# Nanobody substitutions against a MoaD/ThiS family protein from Thermoprotei

Target sequence: MKVKIRLYALLKDLYGLSEEVLEFNEDRVSVEKILQKISEKNDKIRDFMRSRGESIIILLNGVYAPPDTLVRDGDTLDLLPPASGGS

Starting nanobody, numbered sequentially along the chain: QVQLQESGGGLVQAGGSLRLSCAASGTIDNIKTIGWYRQAPGKERELVAGITFLGRTNYADSVKSRFTISRDNAKNTVYLQMNSLKPEDTAVYYCAAEYFDDPDYQYWGQGTQVTVSS

Structure prediction before any mutation:
């Protein structure tokens, strides 16, 4: 399967690209697996996912999706950093 | 492959507390879940608590509100805080890891004994 990921704001800055098409051998993979895959490729994303990953806003084809949601071929995944007032 | 080392077990009186540690080393980036399991003599091994790659947690009903799983990413260590311990919590506690790519395989530590006396 192929999935387009789009990264916004801080996540775009950490990743270095605003979008990428990822390919998996499986017909369906979870959102969480996709996040793990990009974490393998980029140390800054890995550190963010391990510390603040549960706060990431995940949209699958424009709709909020829990991390265990299965993604199919041709889907688009939007990844936004958490809205935080500072700390 | 991941290596898991448990510590923090021991003998404690009912109502007491213990904190178990599971130190992870080796190949840890592809871990889907790290969990605590327990096995009392003559019983099947059961899930106690788990924590996912993104930090989501789950608990067995028998330990909810008493046990807390957490992790320290800087130390690659997962903790199980066990409060209000009961004699029924007496078991060998195992740390186990499950990889995204190998869902049918779990990697286990050697276990640590927890004994709760009345």
């Amino acid at each position: 399967m192929k999935v387009k990921i789009r990264l916004y704001a801080l996540l775009k800055d950490l990743y270095g690209l605003s979008e990428e098409v990822l390919e998996f051998n499986e017909d369906r993979v979870s959102v969480e697996k996709i996040l793990q895959k990009i974490s393998e490729k980029n140390d800054k994303i890995r550190d963010f996912m391990r510390s603040r990953g549960e706060s990431i806003i995940i949209l699958l084809n424009g709709v909020y999706a829990p991390p265990d949601t299965l993604v199919r071929d041709g889907d688009t995944l939007d990844l936004l950093p958490p809205a935080s007032g500072g700390s | 492959q991941v290596q898991l080392q448990e510590s923090g077990g021991g003998l404690v009186q009912a109502g007491g507390s213990l904190r178990l540690s599971c130190a992870a080393s080796g190949t840890i980036d592809n871990i889907k879940t790290i969990g605590w399991y327990r096995q009392a003599p003559g019983k099947e091994r059961e899930l106690v608590a788990g924590i996912t790659f993104l930090g989501r947690t789950n608990y067995a009903d028998s330990v909810k509100s008493r046990f807390t799983i957490s992790r320290d990413n800087a130390k690659n260590t997962v903790y199980l805080q066990m409060n209000s311990l009961k004699p029924e919590d007496t078991a060998v506690y195992y740390c186990a890891a499950e990889y995204f790519d190998d869902p049918d395989y779990q990697y286990w530590g050697q276990g640590t004994q927890v004994t709760v006396s009345s």

Every structure and binding outcome here comes from prediction, and none has been measured.

## 1. Ile28Asp

The starting nanobody, the first baseline, cannot be placed reliably on the target, so Ile28 in its CDR1 has no known contacts. What does exchanging this hydrophobic side chain for an acidic one do?

Result: Predicted binding is essentially unchanged. The variant's placement is just as uncertain, and the baseline stays.

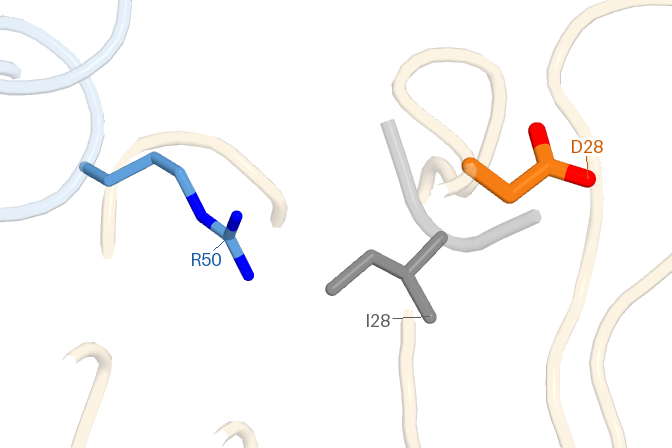
Ile28Asp near target Arg50, with the old side chain in gray, the new one in orange and target residues in blue. Here and below, any dashes link polar atoms that lie close in one sampled model; the text follows the consensus of the predictions, so the two can differ.

## 2. Phe100Leu

Phe100 lies in the binder's CDR3, with no established partner. How does leucine, still hydrophobic but not aromatic, compare?

Result: The variant is predicted to bind worse and is dropped. It has no dependable docking position, though the loss may mean that hydrophobicity alone cannot replace the ring.

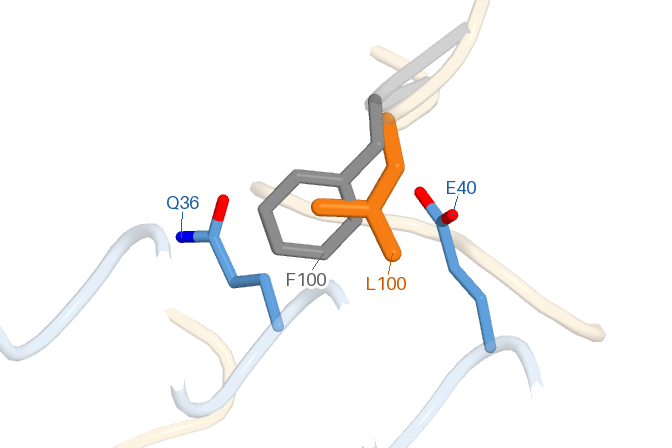
Phe100Leu with target Gln36 and Glu40, the old binder superimposed on the new pose.

## 3. Asn30Ser + Ile34Ala + Tyr105Thr

The binder's Asn30 and Ile34 are in CDR1 and Tyr105 is in CDR3, all without assignable contacts. What happens when each becomes smaller?

Result: The modelled interaction gets weaker, so the baseline holds. No trustworthy interface emerges, and the loss cannot be traced to any one substitution.

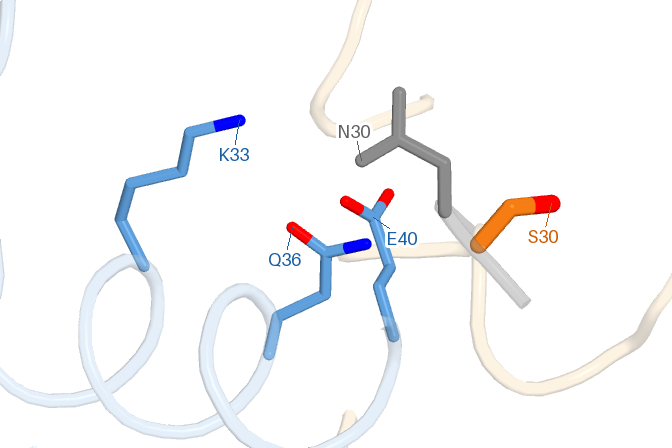
Asn30Ser with target Lys33, Gln36 and Glu40.

## 4. Thr52Arg + Phe53Leu + Gly55Asn

These substitutions in the binder's CDR2, whose contacts are unresolved, add a positive charge, remove a ring and give a glycine position an amide side chain. What is their joint effect?

Result: Together they are predicted to weaken binding and are not kept. The complex remains uncertain, leaving their separate effects unknown.

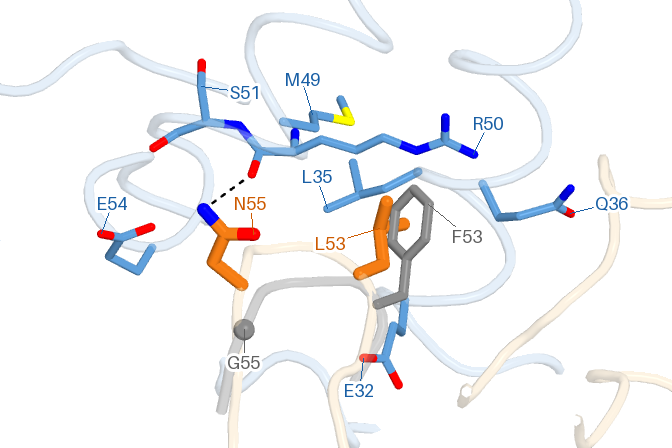
Phe53Leu and Gly55Asn among target Glu32, Leu35, Gln36, Met49, Arg50, Ser51 and Glu54.

## 5. Phe53Tyr + Leu54Asn + Phe100Tyr

None of these hydrophobic binder residues has a defined partner. How does the design respond when both rings gain a hydroxyl and the CDR2 leucine becomes an amide?

Result: Predicted binding is worse, and the baseline remains. There is no reliable interface to inspect. Polar groups are costly to bury without hydrogen-bond partners, which is one possible explanation.

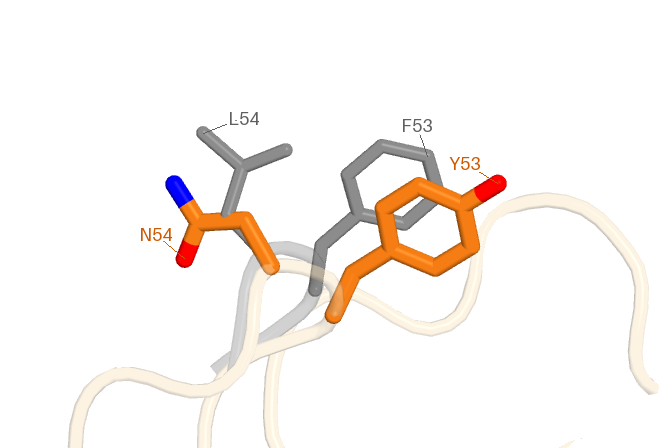
Phe53Tyr and Leu54Asn, the old binder superimposed on the new pose, with no target residue close enough to draw.

## 6. Phe100His

The surroundings of the binder's Phe100 are unsettled. What follows from substituting histidine, a smaller and more polar ring?

Result: The modelled interaction weakens, and phenylalanine stays. The docking is again unreliable, but the outcome suggests that a flat ring is not sufficient by itself.

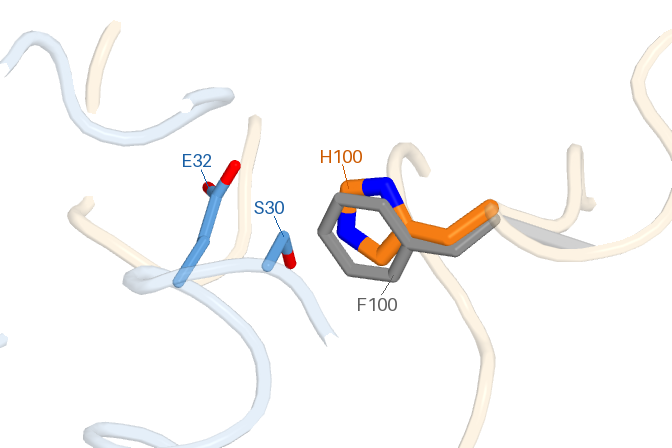
Phe100His with target Ser30 and Glu32, the old binder superimposed on the new pose.

## 7. Phe100Asn

Asparagine offers a hydrogen-bonding amide in place of the binder's Phe100, whose partners are unknown. How does that trade turn out?

Result: This variant is predicted to bind worse and is set aside. No credible contacts explain the result, although asparagine gives up both the size and the hydrophobicity of the ring.

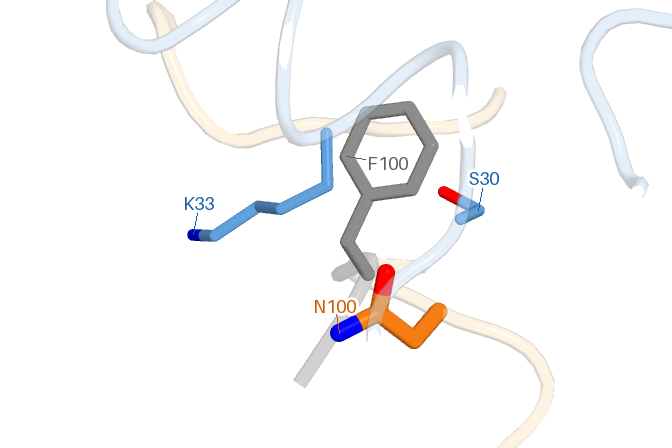
Phe100Asn with target Ser30 and Lys33, the old binder superimposed on the new pose.

## 8. Thr52Asp + Leu54His + Asp101Tyr

The binder's CDR2 gains an acid and a histidine, while CDR3 swaps an acid for an aromatic ring. The original residues have no firm contacts. What does the combination do?

Result: It is predicted to weaken binding, so it is not carried forward. With the placement still in doubt, no single substitution can be blamed.

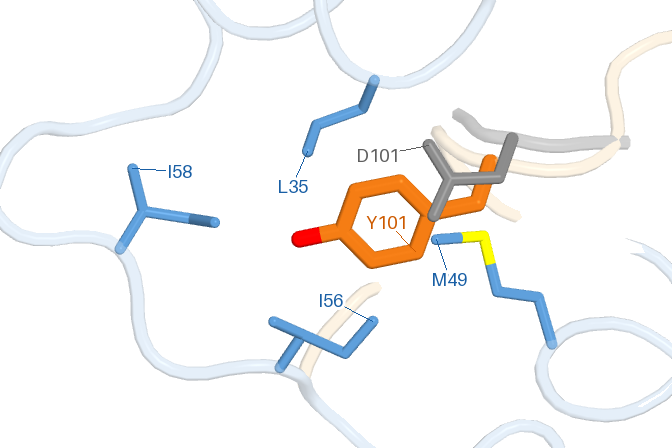
Asp101Tyr with target Leu35, Met49, Ile56 and Ile58, the old binder superimposed on the new pose.

## 9. Phe53Thr

Phe53 is a bulky aromatic in the binder's CDR2, with no confirmed neighbors on the target. How does a small, polar threonine fare there?

Result: The modelled interaction gets weaker, and the baseline is retained. Lost nonpolar surface is a plausible cause, but the complex is too uncertain to show it.

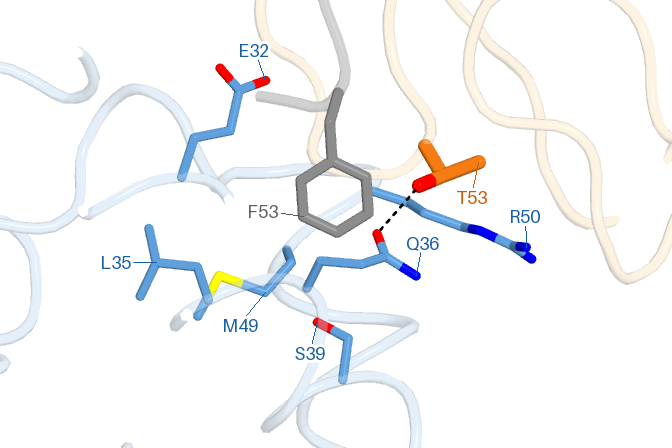
Phe53Thr with target Glu32, Leu35, Gln36, Ser39, Met49 and Arg50.

## 10. Leu54Phe

The binder's neighboring Leu54 also lacks defined contacts. What is the effect of a larger, more rigid hydrophobic side chain?

Result: Phenylalanine is predicted to bind worse, so leucine stays. Neither design docks reliably, but shape may matter here as well as hydrophobicity.

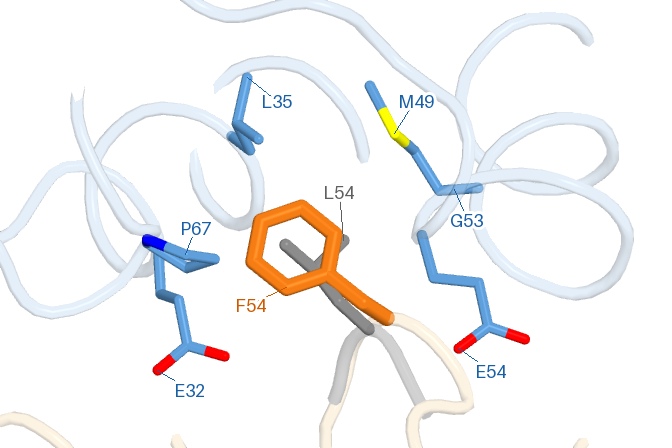
Leu54Phe with target Glu32, Leu35, Met49, Gly53, Glu54 and Pro67.

## 11. Phe53Ile

Isoleucine keeps binder position 53 nonpolar but branches close to the backbone. How does it compare with Phe53, whose contacts are undetermined?

Result: Predicted binding weakens, and the substitution is dropped. The interface stays unresolved. Since threonine also loses, the position may favor a broad ring or tolerate early branching poorly.

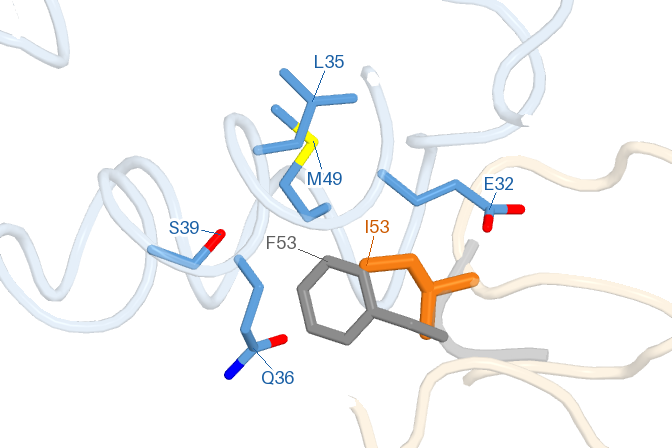
Phe53Ile with target Glu32, Leu35, Gln36, Ser39 and Met49.

## 12. Ile28Leu + Asp29Asn + Arg56Val

This variant reshapes a hydrophobic residue and neutralizes an acid in the binder's CDR1, and replaces a CDR2 arginine with a short nonpolar residue. None has a known partner. What happens?

Result: The modelled interaction is weaker, leaving the baseline in place. No dependable contacts are available to say which change matters.

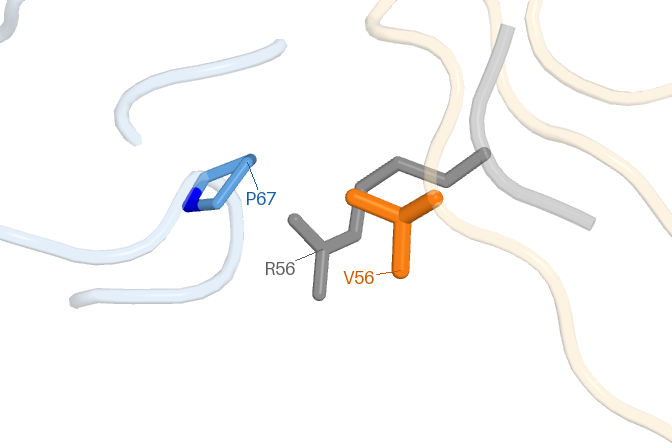
Arg56Val beside target Pro67.

## 13. Phe100Trp

Tryptophan enlarges the aromatic surface at binder position 100, where phenylalanine has no assigned contacts. How does the design fare?

Result: It is predicted to bind worse and is discarded, again without a reliable placement. Smaller, more polar and larger replacements have all lost, hinting that phenylalanine's particular size and character suit this position.

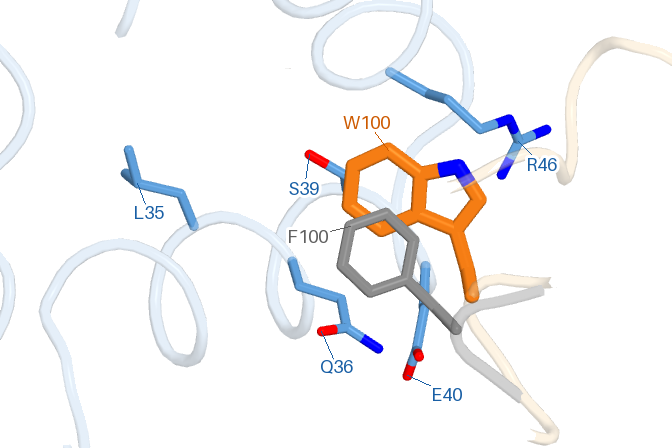
Phe100Trp with target Leu35, Gln36, Ser39, Glu40 and Arg46, the old binder superimposed on the new pose.

## 14. Arg56Tyr

Arg56, in the binder's CDR2, is long, flexible and positively charged, with no established contacts. What does a neutral aromatic side chain do in its place?

Result: The substitution is predicted to strengthen binding and becomes the baseline. The nanobody now has a credible docking position, with Tyr56 resting against target Glu54, in a helix, and Pro67, in a loop. Aromatic rings often pair well with proline, so tyrosine may offer this patch a firmer surface than arginine does.

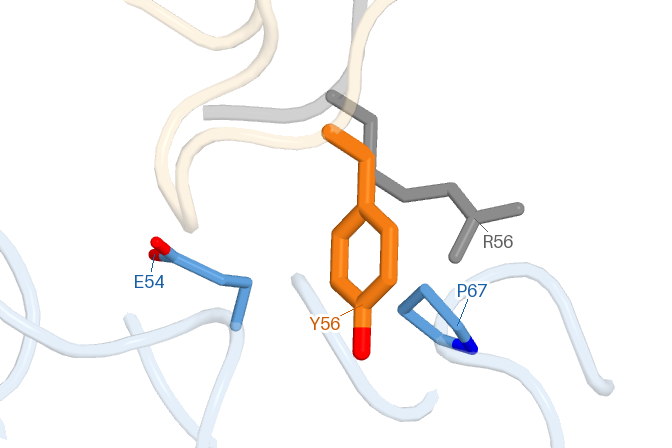
Arg56Tyr with target Glu54 and Pro67.

## 15. Leu54Gly + Tyr56Arg + Phe100Tyr

In the new baseline, the binder's Leu54 nestles among target Glu32, Leu35, Met49 and Gly53, while its backbone hydrogen-bonds to Glu32 and to the backbone of Glu54. Tyr56 meets target Glu54 and Pro67, and Phe100 lies against target Glu32, Lys33 and Gln36. What follows from changing all three?

Result: The modelled interaction gets much weaker, and the Tyr56 baseline stands. The nanobody can no longer be placed reliably. Glycine leaves nothing to fill the partly hydrophobic site, and arginine undoes the previous gain. Both probably contribute, but their shares cannot be separated from that of the hydroxyl at position 100.

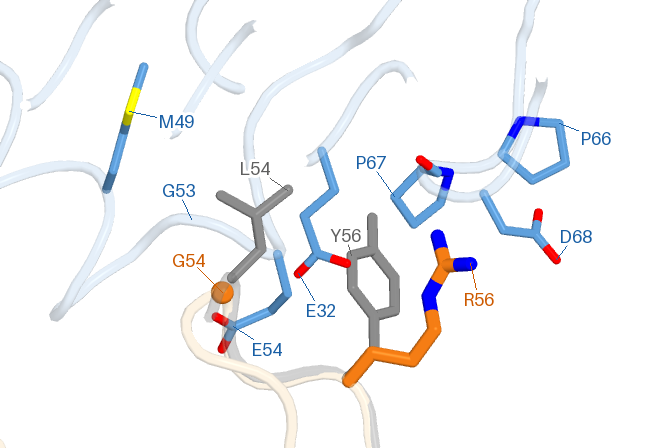
Leu54Gly and Tyr56Arg with target residues including Glu32, Met49, Glu54 and Pro67, the variant superimposed on the earlier design's pose.

## 16. Asp29Glu + Gly55Asn + Tyr105Thr

The binder's Asp29 only grazes target Gln36, Gly55 just brushes target Glu54, and Tyr105 has no lasting contact. What comes of lengthening the acid, adding an amide and shrinking the CDR3 residue?

Result: The variant is predicted to bind far better, and all three substitutions enter the baseline. Asn55 sits against target Arg50, Ser51 and Glu54, hydrogen-bonding to Glu54 and the Ser51 backbone. Glu29 lies along target Glu40 and Arg46, with a hydrogen bond from its backbone to Gln36. Thr105 makes no lasting contact.

Elsewhere, the binder's Ile28 gains contact with target Arg46 and Arg50, including a hydrogen bond from its backbone to Arg50, while Thr52 and Phe53 lose their links to target Glu32. Asparagine's amide seems well suited to its polar neighbors, but no substitution is isolated. Gly55Asn and Tyr105Thr also appear in weaker variants 4 and 3, so context probably matters.

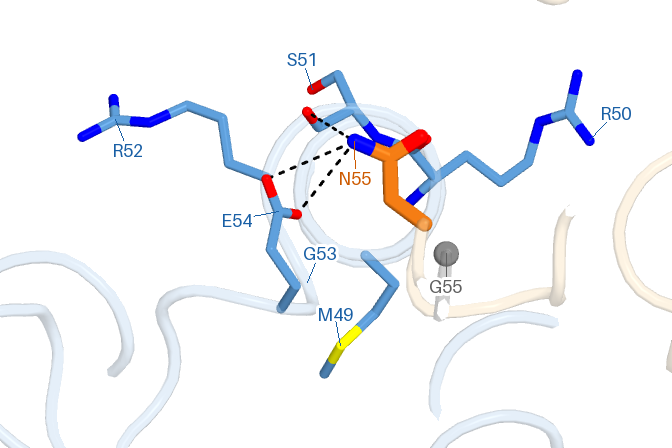
Gly55Asn with target Met49, Arg50, Ser51, Arg52, Gly53 and Glu54.

## 17. Glu29Asp + Asn55Gly + Tyr56Arg

The binder's Glu29 contacts target Gln36, Glu40 and Arg46, Asn55 hydrogen-bonds to target Ser51 and Glu54, and Tyr56 touches target Glu54 and Pro67. What happens when these positions return to their starting residues while Thr105 stays?

Result: Predicted binding is much worse, so the baseline is kept. Asp29 preserves the contacts of Glu29, but Gly55 loses the hydrogen bonds and only skims target Glu54, and Arg56 retains only Pro67. The binder's Phe53 shifts from target Arg50 toward Glu32 and Leu35, and Leu54 loses its packing against target Glu32. This pattern points toward CDR2 as the likelier source of the loss, without separating positions 55 and 56.

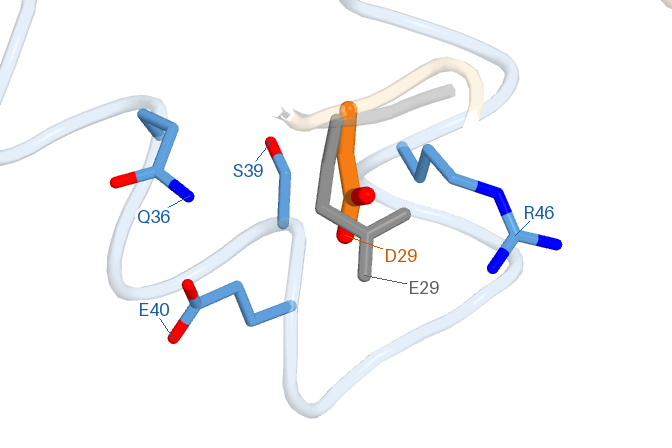
Glu29Asp with target Gln36, Ser39, Glu40 and Arg46.

## 18. Glu98Arg

Glu98, in the binder's CDR3, makes no persistent contact with the target. What does reversing its charge do?

Result: The modelled interaction gets stronger, and the substitution is kept. Arg98 has no persistent target contact either, but the binder's Lys32 now forms a salt bridge with the target's Glu32. The effect appears indirect: removing an acid may free the lysine, or make the binder's surface more welcoming to the target's carboxylate.

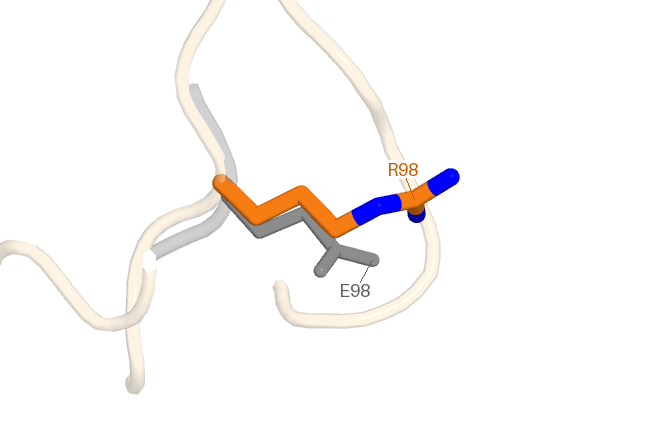
Glu98Arg, with no target residue close enough to draw.

## The final design and what the target favors

The best design overall is variant 18, carrying Asp29Glu + Gly55Asn + Arg56Tyr + Glu98Arg + Tyr105Thr. It has a confidently modelled interface and is predicted to bind far better than the start.

Final sequence: QVQLQESGGGLVQAGGSLRLSCAASGTIENIKTIGWYRQAPGKERELVAGITFLNYTNYADSVKSRFTISRDNAKNTVYLQMNSLKPEDTAVYYCAARYFDDPDTQYWGQGTQVTVSS

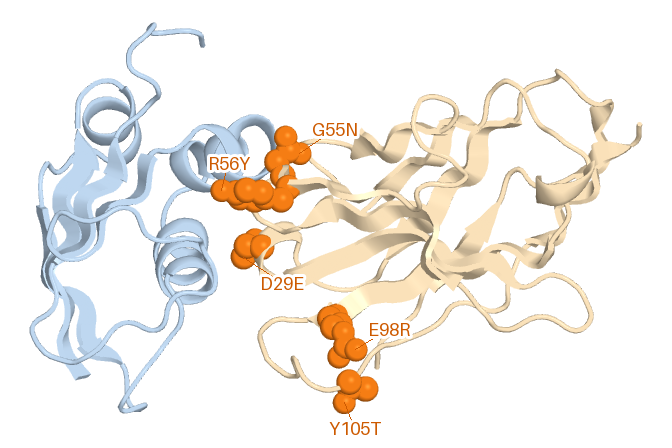
The final complex, with the target in pale blue, the binder in pale orange and side chains that differ from the start as orange spheres.

The predictions favor a binder that covers the target's helical surface from Glu32 to Glu54 and reaches Pro67, with CDR2 at the center. They favor phenylalanine at binder position 53, against target Gln36, Met49 and Arg50, and leucine at 54, against target Glu32, Leu35, Met49, Gly53 and Pro67. Position 55 appears to suit a hydrogen-bonding amide for target Ser51 and Glu54, and position 56 an aromatic ring beside Pro67.

Around this core, the binder's Phe100 covers target Glu32, Lys33 and Gln36. Binder Ile28 and Glu29 meet target Arg46, though the evidence for those exact side chains is thin. Framework residues Arg71, Asp72 and Lys75 hydrogen-bond with target Arg50, always through a backbone group on one side, although Arg71 also brings like charges close. Positive charge is favored at binder position 98, apparently helping Lys32 pair with target Glu32.

The predictions argue against threonine or isoleucine at binder position 53, phenylalanine at 54, and leucine, histidine, asparagine or tryptophan at 100, all tested singly before the docking was reliable. They also disfavor arginine at 56, an acid at 98, and combinations that reduce position 54 or 55 to glycine.